# Designing an antibody Fv against a Corynebacterium HNH endonuclease family protein

The target, an HNH endonuclease family protein from Corynebacterium: MRVVAGRPTVTGYKRERFDVWAGSADCNTRHKVLAAWFGGSVCSLDDDSLREIPDPYTGDPVGAHEVDIDHIYPLAAAWDFGAYTWDAERRRRFGNDIETNLVPTRSAVNRDKGDASPAEWLPEDTKACDYSHRYLAVAIKWDLPVSSADWKAMATACGIRARKGTK

The starting Fv, numbered sequentially along each chain: VH: EVQLLESGGGLVQPGGSLRLSCAASGFTFNKYTMSWVRQAPGKGLEWVSAITSRSILIYYADSVKGRFTISRDNSKNTLYLQMNSLRAEDTAVYYCARALRYQSFTFDLWGRGTLVTVSS VL: QSVLTQPPSVSAAPGQKVTISCSGSSSNIGKGDVSWYQQLPGTAPKLLIYDDNKRPSGIPDRFSGSKSGTSATLGITGLQTGDEADYYCGTKDSRLFAGVFGGGTKLTVL

Predicted complex (target, then binder):
Amino acid sequence: MRVVAGRPTVTGYKRERFDVWAGSADCNTRHKVLAAWFGGSVCSLDDDSLREIPDPYTGDPVGAHEVDIDHIYPLAAAWDFGAYTWDAERRRRFGNDIETNLVPTRSAVNRDKGDASPAEWLPEDTKACDYSHRYLAVAIKWDLPVSSADWKAMATACGIRARKGTK
Amino acid sequence: EVQLLESGGGLVQPGGSLRLSCAASGFTFNKYTMSWVRQAPGKGLEWVSAITSRSILIYYADSVKGRFTISRDNSKNTLYLQMNSLRAEDTAVYYCARALRYQSFTFDLWGRGTLVTVSS
Amino acid sequence: QSVLTQPPSVSAAPGQKVTISCSGSSSNIGKGDVSWYQQLPGTAPKLLIYDDNKRPSGIPDRFSGSKSGTSATLGITGLQTGDEADYYCGTKDSRLFAGVFGGGTKLTVL
Repeated sequence: MRVVAGRPTVTGYKRERFDVWAGSADCNTRHKVLAAWFGGSVCSLDDDSLREIPDPYTGDPVGAHEVDIDHIYPLAAAWDFGAYTWDAERRRRFGNDIETNLVPTRSAVNRDKGDASPAEWLPEDTKACDYSHRYLAVAIKWDLPVSSADWKAMATACGIRARKGTK
Repeated sequence: EVQLLESGGGLVQPGGSLRLSCAASGFTFNKYTMSWVRQAPGKGLEWVSAITSRSILIYYADSVKGRFTISRDNSKNTLYLQMNSLRAEDTAVYYCARALRYQSFTFDLWGRGTLVTVSS
Repeated sequence: QSVLTQPPSVSAAPGQKVTISCSGSSSNIGKGDVSWYQQLPGTAPKLLIYDDNKRPSGIPDRFSGSKSGTSATLGITGLQTGDEADYYCGTKDSRLFAGVFGGGTKLTVL
């Protein structure tokens, strides 16, 4: 996992460059994420409407109709940190990475986060370390860096202290 | 009863320092991002600073960076603002405000305010 | 200079409707949730509207909010003399990583 001094600003970012959400109008990435988290048949329209889960960022109960699907490592951040150099197929796979980079959360919480990296936004204190582990897992999987400020925020969230006078 | 109560305001000369306190009661203080918002006499609201529940992220308005320090003591349910190198334009009523959601800039609870006057 | 622009004053008679505008940019109103605050004379601000158009418990439905593009609007119907106050819009600015407010609008009920 690479640490860089800061997050550059790279022009040309659009959500469409990551092809979200891939799949058909009635069976796309959002539907698959909802089925995975709320239960029910993949791309069946009827089983998930009544179930609630603990929101992964807040711990509060949330239903499928109350969430947006968040990219843990945001698309705009990935673009700035190097995804602008990727071909379209690699960006499509990143944008639709159900296994590692996608979680449901209450729509208002998703808007509060926006495209912020960990130095700018973290979930509530009880979820901040788990979020940080997930963020770093995405960075490692996709060979994306984190900024020094992001690393420090995530280390603090997990109770890891910066060593003084070393290195 | 859910309350925020500011204290520590007063008259200070330019270049001086003050420390404001905000006592919280009636809610779980350590679960909320907190802010200071100020209002110069006869003027509008200006957001000053915010601090997350465990002080992991701290934000400042450009007008106060390097001069003001926000902090909190969750064991005392108290928010602080250390104000150094005070200027006449820092004269304002200072409000303690609670964020609606963690890291939201929507404020659903406000204190009564404490007046800071910076004058020769 | 407020980051968000509001008219300095508006007035209307009791029982009438008034609207208060709030203009911003793509880095604030365009991305962030808009809130509105009422400040009665001599008091602290009070939240009227959050998340663009939602009312906290205890706020009557004659107060409403809306947002379009980079502008937001507070609507007040059935105007009462007790509504005389200053009104502020607020939001997050994603470029500044800061809270921002409008300059305030003084409502007079005549």

Every structure and binding outcome here is a computer prediction, not a measurement.

## CDR-H3 and its neighboring loops

We begin with heavy-chain Q103S + light-chain G32A. In CDR-H3, Q103 had rested against the target's W121 and hydrogen-bonded to the backbone of L122, while G32, in CDR-L1, had no lasting contact. The pair was predicted to strengthen binding greatly and became the parent.

A32 stayed off the target and S103 only grazed D112, but look at the neighbors. Heavy-chain R101 left the target's A108 and D112 for salt bridges with D60 and E124, and heavy-chain Y102 moved from P123 toward T58. Perhaps the smaller serine let the loop settle into a better place, though neither mutation was tried alone.

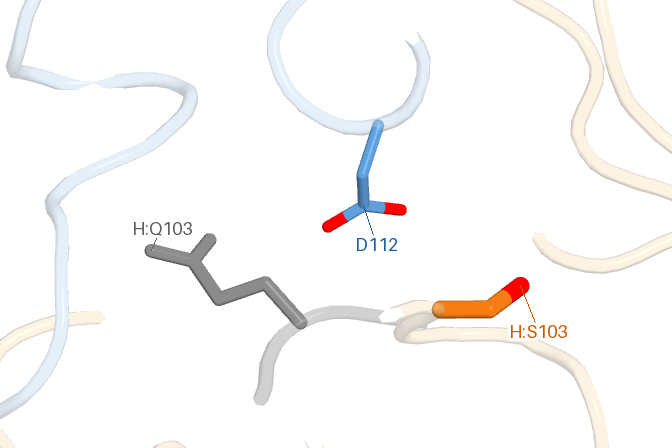
Heavy-chain Q103S near target D112, with the old binder laid onto the new pose, the old side chain in gray, the new one in orange and target residues in blue. Throughout, dashed lines are the polar contacts of just the one model drawn; the text goes by what most predictions agree on, which may be fewer bonds.

Next came heavy-chain R54T + Y102P. R54, in CDR-H2, had lain against the target's D125 and hydrogen-bonded to the backbones of D125 and A157. Y102 now sat against T58, R106 and V109, with hydrogen bonds to D60 and R106. This design was predicted to weaken binding sharply, and we kept the parent. It had no reliable pose, so we can't read its contacts. Both mutations removed large interface side chains, and proline also constrains the backbone, so either could have been responsible.

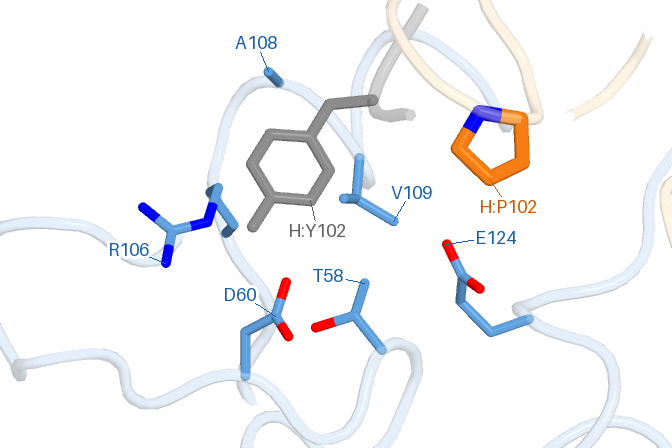
Heavy-chain Y102P laid onto the parent's pose, with target T58, D60, R106, A108, V109 and E124.

Heavy-chain L100R changed a CDR-H3 residue that had no regular partner on the target. It was predicted to strengthen binding, and we carried it forward. Yet the arginine found no partner either. Light-chain D33 gained packing against the target's R111, while heavy-chain R54 lost its hydrogen bond to the D125 backbone and Y102 lost its bond to R106. Extra positive charge might suit this acidic surface, but the contacts don't explain the gain.

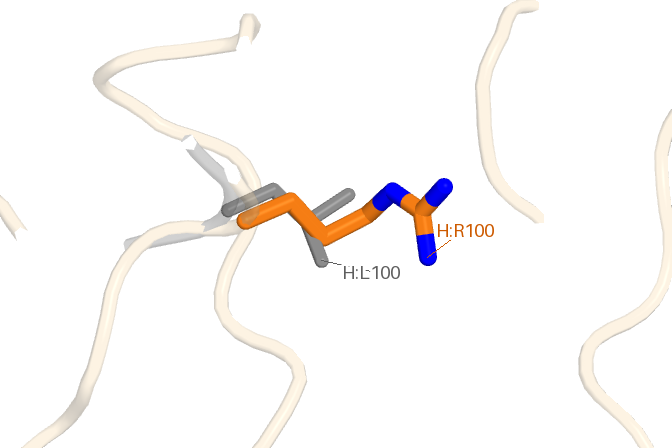
Heavy-chain L100R, with no target residue near enough to draw.

## Around D125 and the edge of the interface

Now over to CDR-H2, where heavy-chain T52 had hydrogen-bonded to the target's D125. T52S, which removes just a methyl group, was predicted to weaken binding, and the parent stood. Serine kept the bond, and heavy-chain S53 even added one to D125. So the hydrogen bonds don't account for the loss. Threonine's branched shape may have helped hold the loop in place.

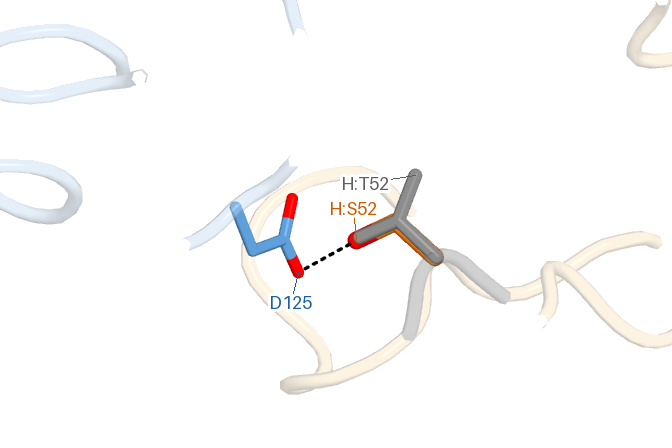
Heavy-chain T52S beside target D125.

Light-chain R95S replaced a CDR-L3 arginine that had made no sustained contact. Predicted binding was essentially unchanged, so R95 stayed. The serine was also out of reach of the target, suggesting that this side chain mattered little.

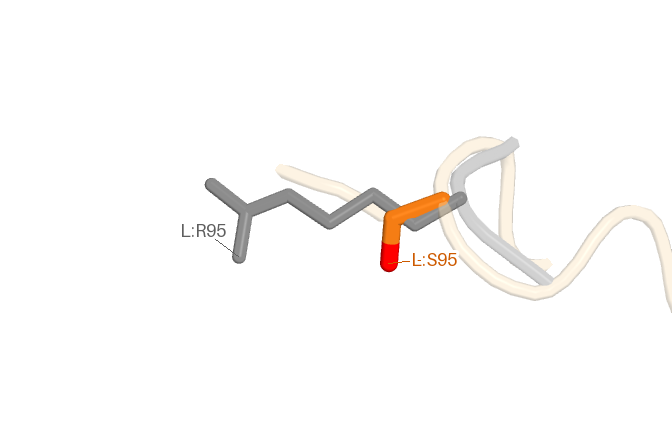
Light-chain R95S, with no target residue close enough to show.

## The D60 patch and CDR-H2

What about the salt bridges from heavy-chain R101 to the target's D60 and E124? With R101K, predicted binding held about level, and we retained the arginine. Lysine kept the bridge to D60 and let go of E124. Apparently a positive charge reaching D60 served about as well as one spanning both acids.

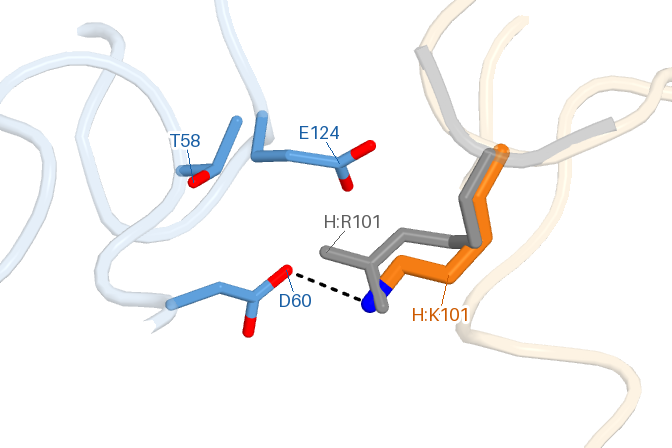
Heavy-chain R101K with target T58, D60 and E124.

The next design combined heavy-chain S53W + R54V + R101G. S53 and R54 had hydrogen-bonded to the target's D125 through their own backbones, R54 had packed against D125 and T126, and R101 had bridged D60 and E124. Together the mutations were predicted to weaken binding severely, and none was kept. No dependable pose emerged. Removing two arginines from an acidic region while adding a bulky tryptophan offers several plausible causes, and we can't separate them.

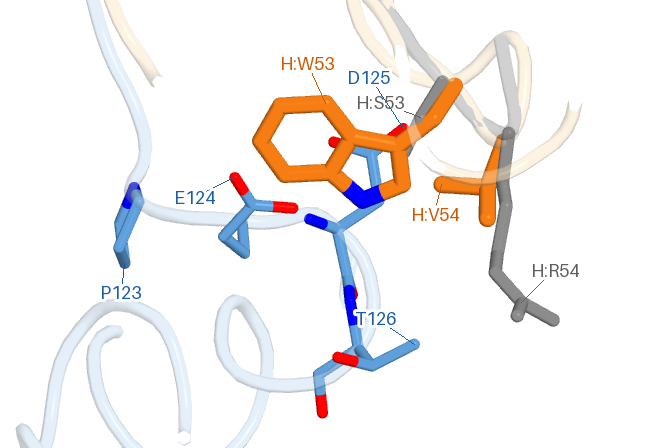
Heavy-chain S53W + R54V laid onto the parent's pose, with target P123, E124, D125 and T126.

Then came heavy-chain Y102R on its own. The tyrosine had nestled against the target's T58, R106 and V109 and hydrogen-bonded to D60. Arginine was predicted to weaken binding by a wide margin, so the parent remained. The complex could not be modelled with confidence, but here we can assign the loss to one position. The site probably suited a flat, neutral ring with a hydroxyl, and a flexible cation near R106 made a poor substitute, even with D60 close by.

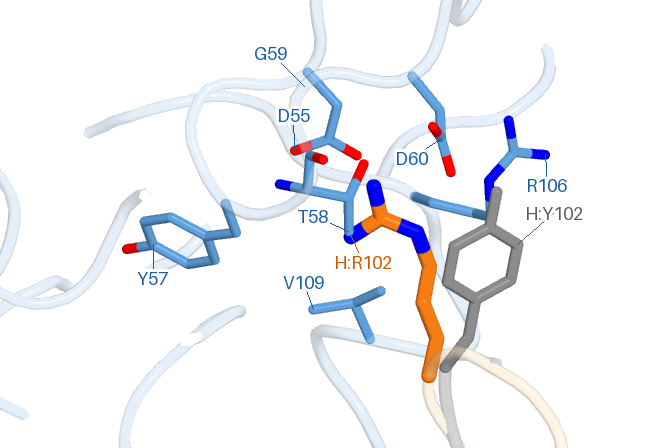
Heavy-chain Y102R laid onto the parent's pose, among target D55, Y57, T58, G59, D60, R106 and V109.

Heavy-chain S55H + Y102E put the opposite charge in place of that same tyrosine and changed a CDR-H2 serine that had only brushed the target's D125. This pair too was predicted to weaken binding greatly, and was dropped. Again the pose was uncertain. Glutamate could have repelled D60, and the histidine may have contributed, but the common thread with proline and arginine was the loss of the tyrosine's ring and hydroxyl.

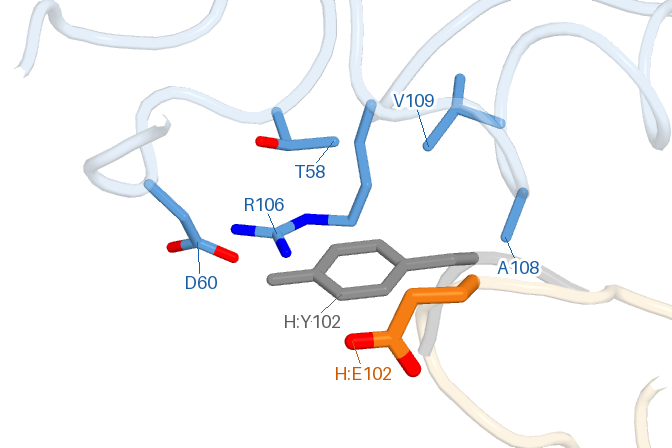
Heavy-chain Y102E laid onto the parent's pose, with target T58, D60, R106, A108 and V109.

## From D112 to the A119–D125 stretch

We turn to heavy-chain S104K + light-chain L96V + G99A. S104 had hydrogen-bonded to the target's D112 through both backbone and side chain, whereas the two CDR-L3 residues had no persistent contacts. The combination was predicted to strengthen binding, and it became the new parent.

K104 kept the backbone bond to D112, lay against W121 and hydrogen-bonded to the L122 backbone. Notice that it recovered the contacts Q103 had made at the start. Heavy-chain I56 also gained a backbone hydrogen bond to D125, while V96 and A99 stayed clear of the target. Lysine's long stem and polar tip offer the likeliest explanation, although the light-chain mutations could have helped indirectly.

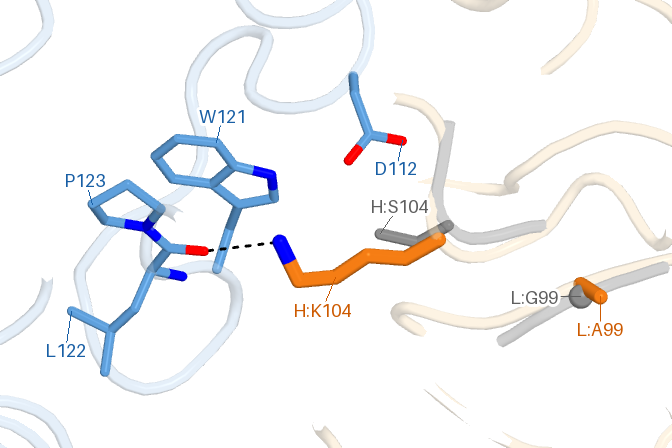
Heavy-chain S104K and light-chain G99A, with target D112, W121, L122 and P123.

Heavy-chain Y59I replaced a CDR-H2 tyrosine that had leaned on the target's E120 and hydrogen-bonded to its backbone. The mutation was predicted to weaken binding and was not adopted. Isoleucine scarcely reached E120, and heavy-chain L57 lost its packing on L122. A new salt bridge from heavy-chain K104 to D112 did not make up the difference. The position seems to have needed tyrosine's combination of a broad ring and a far-reaching hydroxyl.

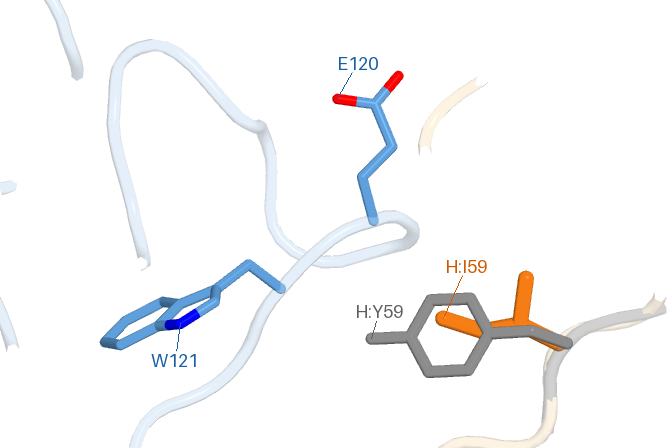
Heavy-chain Y59I beside target E120 and W121.

In heavy-chain T52Y + S103K, both small residues grew. T52 had hydrogen-bonded to the target's D125, and S103 had been in marginal contact with D112. The prediction was for much weaker binding, so we stayed with the parent.

Y52 packed on E124 and bonded to the L122 backbone, but its own bond to D125 was gone, as were those from the backbones of heavy-chain S53 and I56. R54 also came away from T126. Meanwhile, K103 rested on D112 but came close to the like-charged R111. Either a displaced CDR-H2 or that repulsion could explain the result.

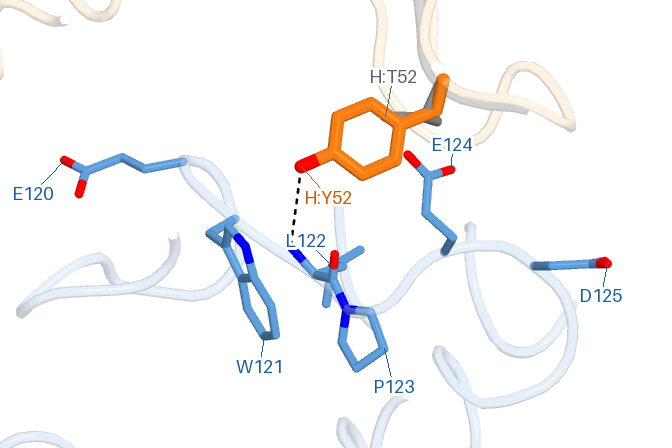
Heavy-chain T52Y with target E120, W121, L122, P123, E124 and D125.

Heavy-chain S53K + Y59K brought two lysines toward the target's acids. They replaced the serine whose backbone had bonded to D125 and the tyrosine that had held E120. This design was predicted to weaken binding drastically and was set aside.

K53 did form a salt bridge with E124, and heavy-chain K104 formed one with D112. But K59 only skimmed A119 and E120, heavy-chain positions 52, 53 and 56 lost their hydrogen bonds to D125, and R54 lost T126. We can't divide the blame, but the new salt bridges apparently were worth less than the close fit they replaced.

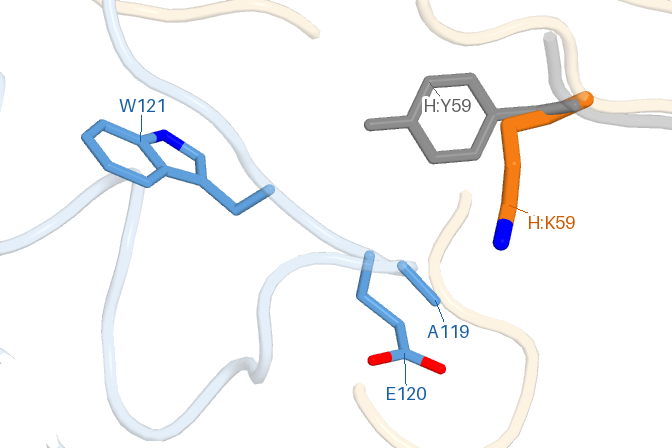
Heavy-chain Y59K with target A119, E120 and W121.

Heavy-chain K104R revisited the lysine that had engaged the target's D112, W121 and L122. It was predicted to leave binding much the same, and lysine stayed. Arginine preserved those contacts and added a salt bridge to D112, and light-chain F97 picked up W121. In exchange, heavy-chain I56 lost its backbone bond to D125 and L57 lost A119. The gains and losses may simply have cancelled.

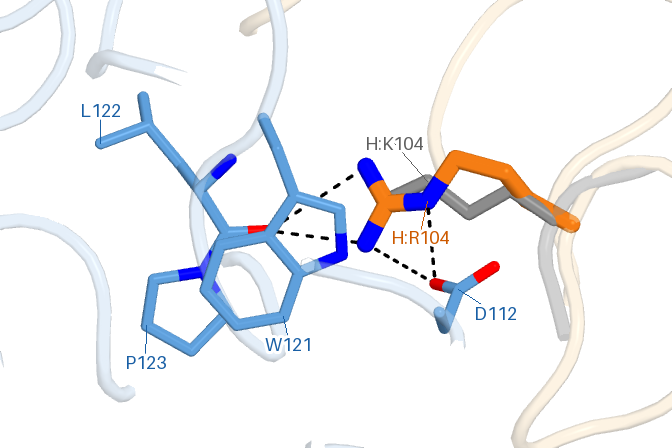
Heavy-chain K104R with target D112, W121, L122 and P123.

## The whole interface

The best design overall carried heavy-chain L100R + Q103S + S104K and light-chain G32A + L96V + G99A. It had a confidently modelled interface and was predicted to bind far more strongly than the starting Fv.

Its sequence: VH: EVQLLESGGGLVQPGGSLRLSCAASGFTFNKYTMSWVRQAPGKGLEWVSAITSRSILIYYADSVKGRFTISRDNSKNTLYLQMNSLRAEDTAVYYCARARRYSKFTFDLWGRGTLVTVSS VL: QSVLTQPPSVSAAPGQKVTISCSGSSSNIGKADVSWYQQLPGTAPKLLIYDDNKRPSGIPDRFSGSKSGTSATLGITGLQTGDEADYYCGTKDSRVFAAVFGGGTKLTVL

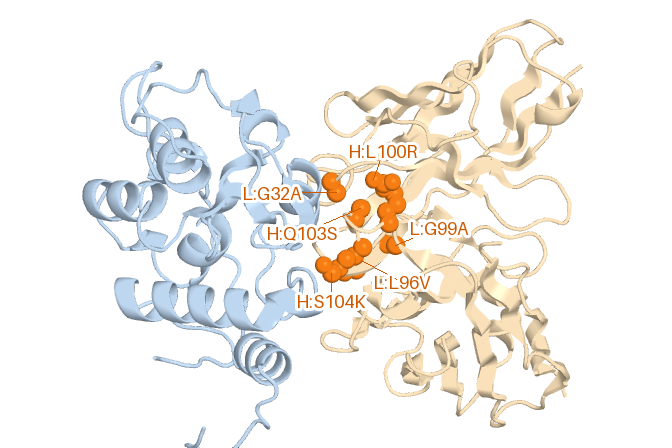
The final complex, with the target in pale blue, the binder in pale orange and side chains that differ from the start as orange spheres.

So what does this target want? In CDR-H3, the predictions favored tyrosine at heavy-chain 102, against the target's T58, D60, R106 and V109. They accepted either arginine or lysine at 101, facing D60, and at 104, alongside W121 and L122. Serine at 103 and arginine at 100 accompanied gains, for less certain reasons.

In CDR-H2, they favored threonine at heavy-chain 52, a loop whose backbone could grip D125, and tyrosine at 59 against E120. R54 and the hydrophobic I56 and L57 supplied packing, though none was tested alone. The light chain's contacts were never mutated: D33 and D51 paired with the target's R111, K31 with D115, K92 with the D112 backbone, and F97 with E120.

The predictions argued against replacing either tyrosine and, more tentatively, against bulky residues at heavy-chain 52 and 53 or a positive charge at 103. Even on this acidic surface, they did not reward extra salt bridges that came at the expense of the existing fit.